# A nanobody against an avian ICAM-2-like protein

The binder covers a face of β-strands and neighbouring loops, where hydrophobic and charged side chains lie close together. This surface belongs to an intercellular adhesion molecule 2-like protein from perching birds (Passeriformes), and the sequence may represent a single domain.

Target: LPERVVLDPVPALEVGQSHNLTCHVVEVAPLRNLTVTLRRGEETLRTQKFGGAEGSASVVVSHLLPVSRQDHGQDVTCHAELSLRPHGPLFARAAVPVTLSVF

Starting nanobody: QVQLVESGGGLVQAGGSLRLACIASGRTSSIEVMAWFRQAPGKEREFVAAIFWSINVAYYGESVKGRFTISRDNAKNTVYLQMNRLKPEDTAVYFCAAHNRRGVIINSPSEYDFWGQGTQVTVSS

Computed backbone of the complex, before any changes:
């Protein structure tokens, strides 16, 4: 189970630049069946699935965001899910959202 | 320190719809997840749906996927369960639940700290 899910802080952004949004999923075990989803508002920016690994690991999911005026005031969110097959326990954890500020 | 009050239950014919509401009060700023569970007579409590308080991400039990929708209105401290295409098998007492801990097994009743009194939903054939 992930110990924590954390988004990197995002500085004030300028239109026309790109910024790498980064989500850390810390000390997750097992990596098998881990899904990490990065969103802006209600739009999915990236979904990363993991598999195969045993033991504890930390992973990073990132997405290069081309900055537009419409991003101002939008929340970036990240959440991690673990499901051990169709009827087993469902673990989920979300990072504190980051609100974008755009010039 | 969180109190939960359900409303919206009642009697409905198969194929019909109901909307349940759960109003949270008290120290609601600490809520991480809100959920609905249900319990039919003689059965164990069953996970229905859950939603993160801080983001609009929801999860559903297999028996209700595609028919039920959970949503939240944080300004009103309220979670809703829209129940469509109801079946007699949906008859149960529906409970609202909340927890304030991070990193939980969302579909396990033992993971939830606060519970409402329940509201009866009866679906006639």
């Amino acid at each position: 189970l992930p110990e924590r899910v954390v988004l990197d802080p995002v500085p004030a952004l300028e239109v026309g630049q790109s910024h790498n949004l980064t989500c850390h999923v810390v000390e997750v075990a097992p990596l098998r069946n881990l899904t990490v989803t990065l969103r802006r508002g209600e739009e999915t920016l990236r979904t990363q699935k993991f598999g195969g690994a045993e033991g504890s690991a930390s992973v990073v999911v990132s997405h290069l965001l081309p900055v537009s005026r419409q991003d101002h005031g939008q929340d970036v969110t990240c959440h991690a899910e673990l499901s051990l097959r169709p009827h087993g326990p469902l673990f989920a954890r979300a990072a504190v959202p980051v609100t974008l500020s755009v010039f | 320190q969180v109190q939960l009050v359900e409303s919206g239950g009642g009697l409905v014919q198969a194929g019909g719809s109901l909307r349940l509401a759960c109003i949270a009060s008290g120290r609601t700023s600490s809520i991480e997840v809100m959920a609905w569970f249900r319990q039919a007579p003689g059965k164990e409590r069953e996970f229905v749906a859950a939603i993160f308080w801080s983001i609009n991400v929801a999860y559903y039990g297999e028996s209700v996927k595609g028919r039920f929708t959970i949503s939240r209105d944080n300004a009103k401290n309220t979670v809703y369960l829209q129940m469509n295409r109801l079946k007699p098998e949906d008859t149960a007492v529906y409970f609202c639940a909340a927890h304030n801990r991070r990193g939980v097994i969302i579909n396990s009743p033992s993971e939830y700290d606060f519970w409402g009194q329940g509201t009866q939903v009866t679906v006639s054939s």

All structures and binding effects here are computed, not measured. Numbering is sequential along each chain, without an antibody scheme. Mutations are always in the binder, and each candidate is built on and compared with the current lead, initially the starting nanobody.

## CDR3 along the target strand

Does V104H/I105L retain, exceed or fall short of the current lead's predicted binding?

Prediction: It falls short. In the lead, V104 hydrogen-bonds backbone to backbone with target A92, and I105 rests against target P89. The candidate has no reliable pose, and neither mutation can be singled out.

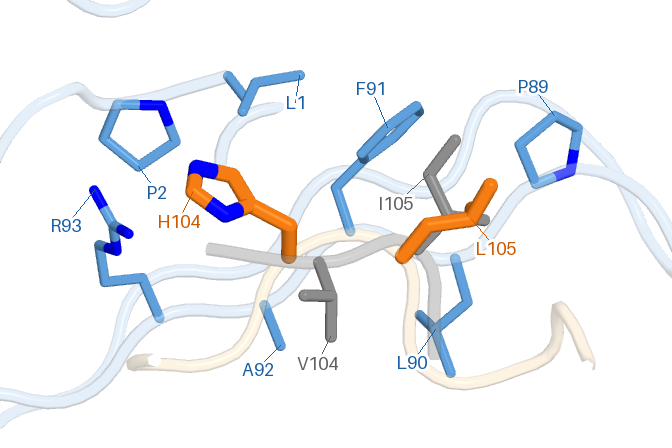
V104H/I105L near target P89, F91 and A92, with old side chains gray, new ones orange and target residues blue. Dashes in these pictures mark polar contacts in a single prediction; the text goes by what most predictions agree on, which may be fewer bonds.

Does R102I/G103W make a better or a worse binder?

Prediction: A far worse binder. R102 lies against target R93 and hydrogen-bonds to it and to the A94 backbone, while G103 only grazes target A92 and R93. No dependable pose emerges; lost polar contacts or tryptophan's bulk could be responsible.

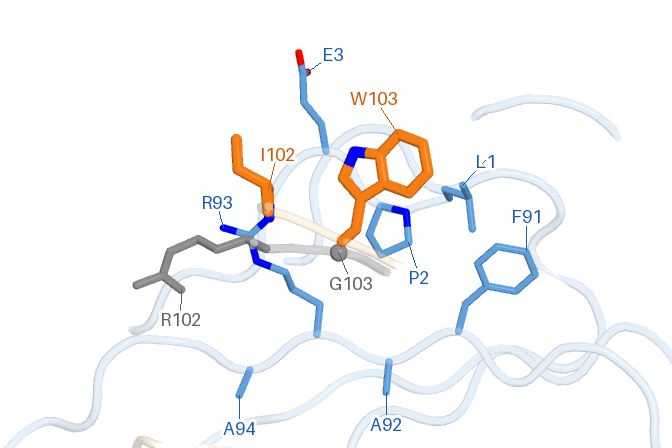
R102I/G103W near target A92, R93 and A94.

## CDR2 and CDR3 across the strand face

Is V57I affinity-enhancing, affinity-reducing or affinity-neutral?

Prediction: Affinity-reducing. V57 sits against target H79. Isoleucine adds just one carbon, which may suggest a snug fit, but the candidate's placement is too uncertain to tell.

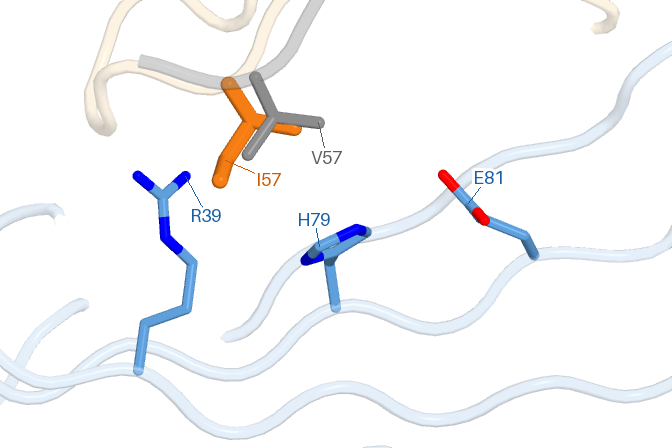
V57I near target R39, H79 and E81.

Is G103N an upgrade or a downgrade?

Prediction: A large downgrade, with no trustworthy pose. Glycine's faint contact with target A92 and R93 does not explain this. The loop may need its backbone freedom, or have no room for a side chain.

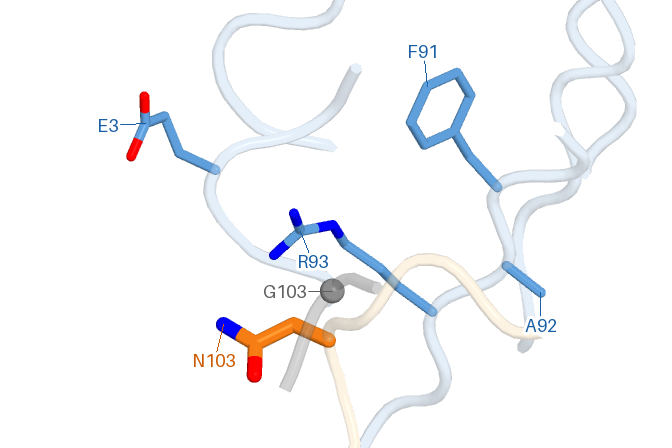
G103N near target F91, A92 and R93.

Would N56D bind better or worse than the current lead?

Prediction: Far worse. N56 packs against and hydrogen-bonds to target E42, while its backbone bonds to target R39. The new pose is unresolved, but aspartate plausibly replaces a hydrogen-bond donor with a charge that repels E42.

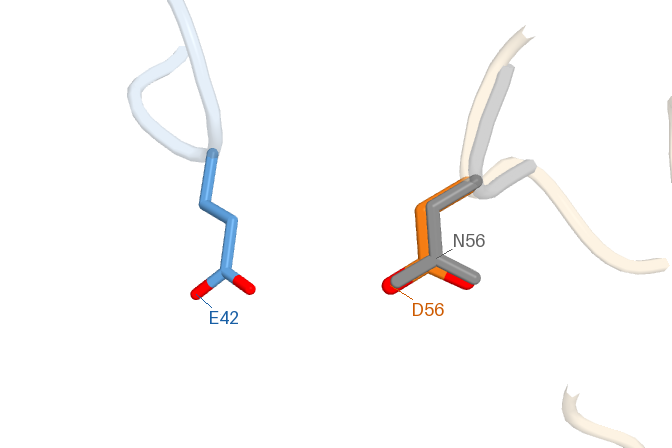
N56D beside target E42.

Is Y59L expected to bind more strongly?

Prediction: No, much more weakly, and without a convincing pose. Y59 hydrogen-bonds to target E81 and lies across E81, L90 and A92. Leucine has neither a donor nor a broad ring, so it probably cannot serve this partly charged, partly hydrophobic patch.

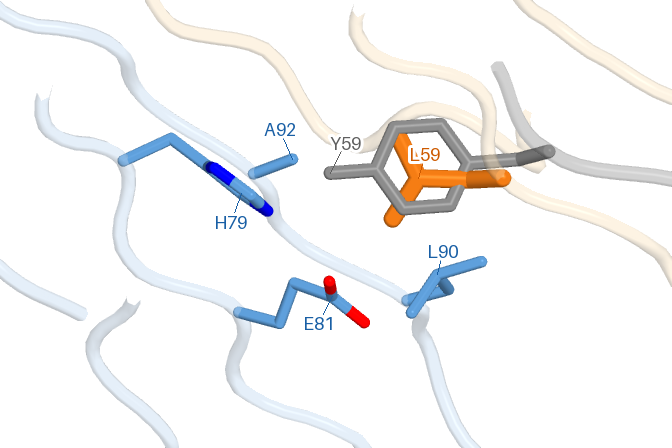
Y59L near target E81, L90 and A92.

Does G103S retain, exceed or fall short of the lead's predicted binding?

Prediction: It falls far short, again with no reliable pose. Even a small side chain is costly next to target A92 and R93, supporting the inference that the loop needs glycine itself.

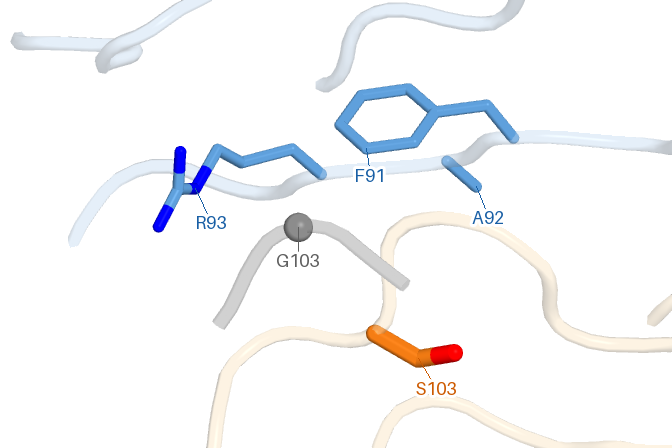
G103S laid onto the earlier design's pose, near target F91, A92 and R93.

Does F52R/G103L make a better or a worse binder?

Prediction: A far worse binder, which cannot be placed with confidence. F52 covers target A92, R93 and A94, and arginine would bring positive charge near R93. Losing G103 could explain the result alone, however, so the effect of F52R stays unknown.

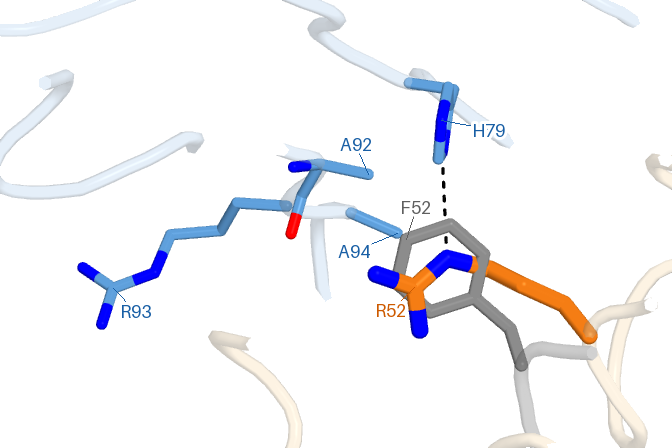
F52R near target A92, R93 and A94.

## The target's proline loop and adjoining strands

Is I105L/N107R affinity-enhancing, affinity-reducing or affinity-neutral?

Prediction: Affinity-reducing. Both original residues touch target P89, and N107 also packs against target L90 and hydrogen-bonds to the G88 and L90 backbone. Arginine may be too long for that arrangement, but the pose is uncertain and I105L could contribute.

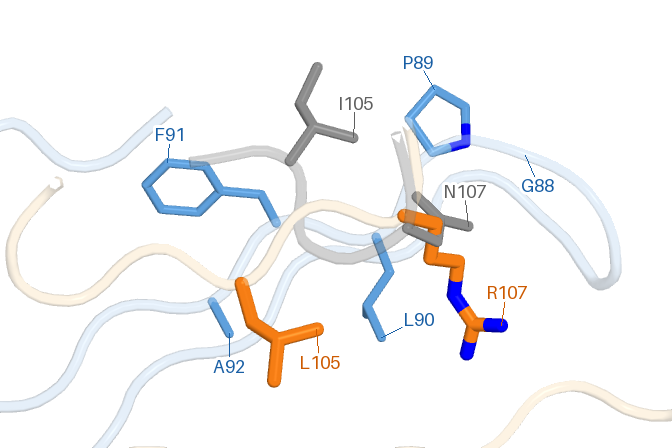
I105L/N107R laid onto the earlier design's pose, near target G88, P89 and L90.

Is V104A an upgrade or a downgrade?

Prediction: An upgrade. Alanine keeps the backbone hydrogen bond with target A92, so the contacts do not explain the gain. A smaller side chain may let the backbones pair more comfortably. V104A is carried forward in the new lead.

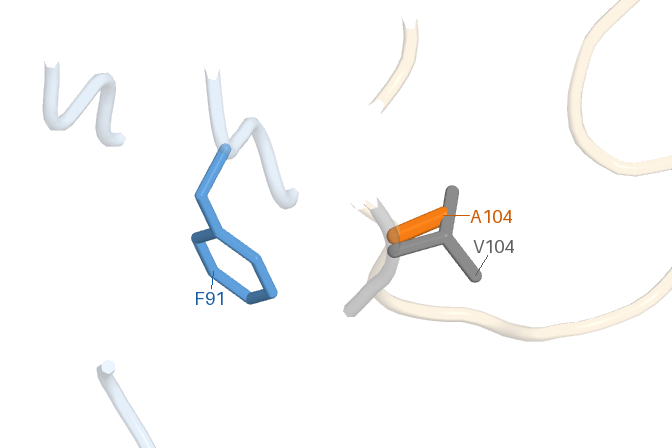
V104A beside target F91.

Would R102P/N107T bind better or worse than the current lead?

Prediction: Far worse, with no dependable pose. R102 only brushes target R93 in this lead, but proline would constrain the backbone next to G103. Threonine may also miss the target G88 and L90 backbone that N107 reaches. The effects cannot be separated.

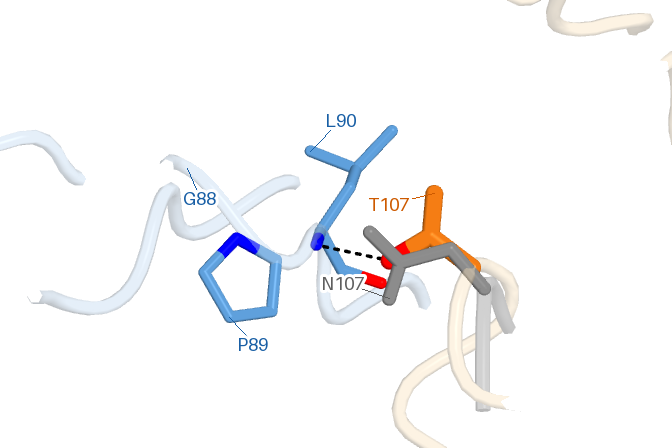
N107T near target G88, P89 and L90.

Is Y59W/N107F expected to bind more strongly?

Prediction: No, more weakly. W59 preserves tyrosine's hydrogen bond to target E81 and its packing on E81, L90 and A92. F107 still touches target L90 but gives up P89 and the hydrogen bonds to the target backbone. Binder I55 also leaves target H79. The lost bonds are a plausible cause, though neither mutation is isolated.

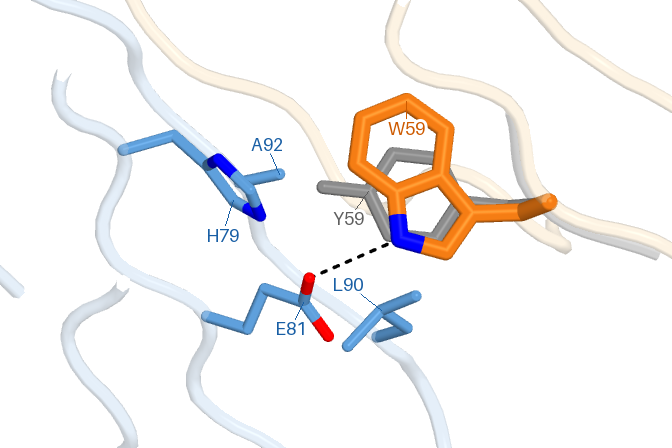
Y59W near target E81, L90 and A92.

## The edges of the footprint

Does S54I/I105F retain, exceed or fall short of the lead's predicted binding?

Prediction: It far exceeds it. Where S54 hardly reaches target P97, I54 packs against it. F105 keeps target P89 and adds L1, L84 and F91, although binder I106 loses its packing on target A92. Covering more hydrophobic surface probably explains the gain, but the credit belongs to the pair. Both mutations join V104A in the lead.

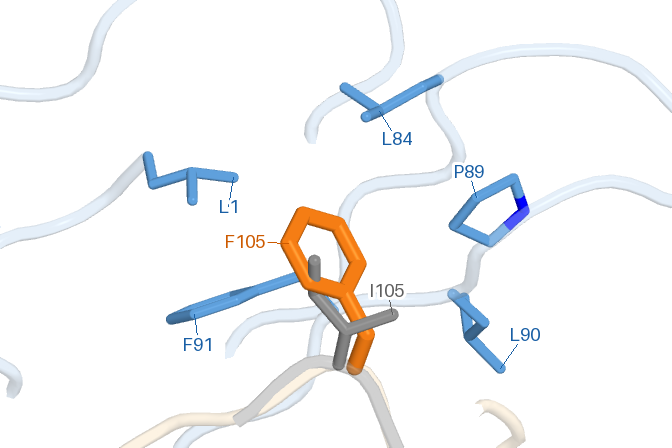
I105F among target L1, L84, P89 and F91.

Does N56F/V57I make a better or a worse binder?

Prediction: A far worse binder. F56 loses asparagine's hydrogen bonds to target R39 and E42 and merely skims R39. I57 keeps target H79 and adds R39. Elsewhere, binder F52 loses its packing on target R93, R102 its hydrogen bond to R93, and Y59 its packing on A92. The pair seems to unsettle the wider interface.

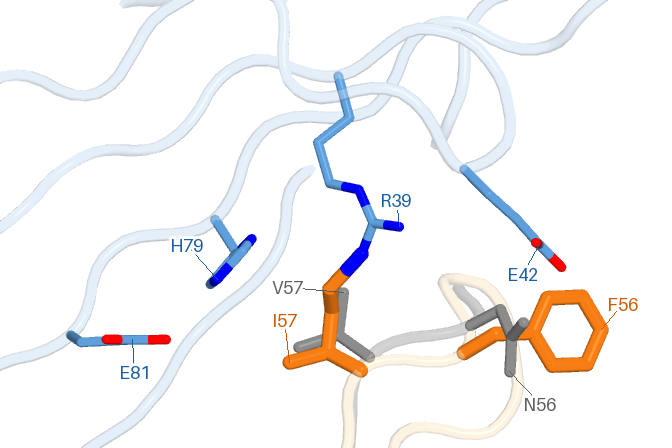
N56F/V57I near target R39, E42 and H79.

Is N107R affinity-enhancing, affinity-reducing or affinity-neutral?

Prediction: Affinity-reducing. Arginine still hydrogen-bonds to the target G88 backbone, but loses the bond to L90 and trades packing on P89 for L90. Asparagine's short amide appears better matched to this stretch of backbone.

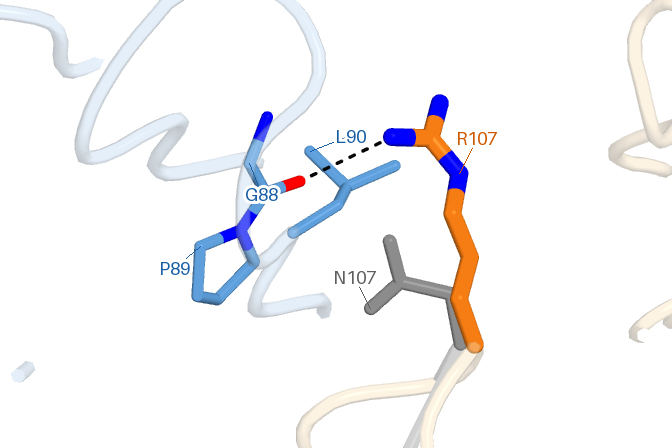
N107R near target G88, P89 and L90.

Is I55V an upgrade or a downgrade?

Prediction: A large downgrade. I55 spans target T77, H79, A94 and P97, whereas valine reaches only T77. Isoleucine's extra carbon apparently helps bridge this patch. The lead is unchanged.

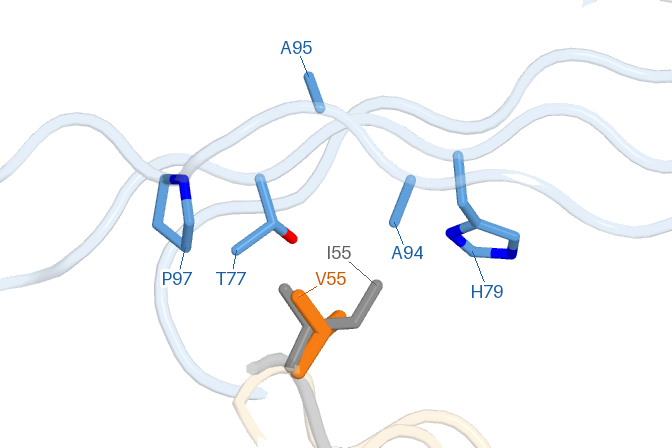
I55V near target T77, H79, A94 and P97.

## What this target wants from a binder

The best design overall is S54I/V104A/I105F. It is predicted to bind far better than the starting nanobody, with moderate confidence in its modelled interface.

Final nanobody: QVQLVESGGGLVQAGGSLRLACIASGRTSSIEVMAWFRQAPGKEREFVAAIFWIINVAYYGESVKGRFTISRDNAKNTVYLQMNRLKPEDTAVYFCAAHNRRGAFINSPSEYDFWGQGTQVTVSS

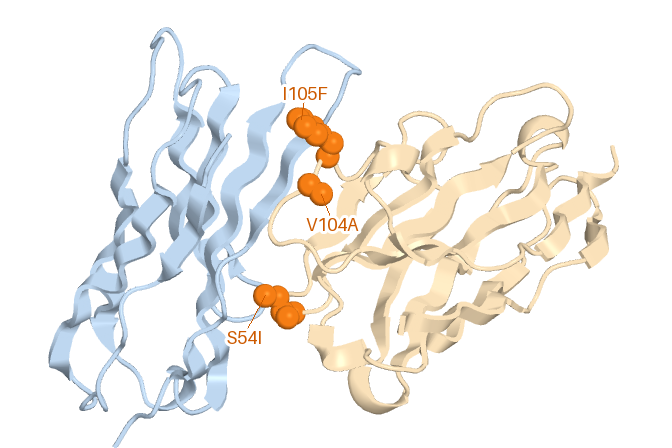
The final complex, with the target pale blue, the binder pale orange and side chains that differ from the start as orange spheres.

The predictions favor hydrophobic coverage at the edges: binder I54 on target P97, together with F105 against target L1, L84, P89 and F91. Between them, they favor isoleucine at 55 across target T77, H79, A94 and P97, and the smaller valine at 57 on H79. F52 covers target A92 to A94, though it is never varied alone.

At polar sites, they favor well-placed hydrogen-bonding groups: neutral N56 at target E42, aromatic Y59 at E81, and N107 at the G88 and L90 backbone. In CDR3, they favor glycine at 103 and a small alanine at 104, with the backbones of A104 and I106 pairing with target A92 and L90.

The predictions argue against a negative charge at 56, shortening I55, enlarging V57, leucine at 59, arginine at 107, and every side chain tried at 103.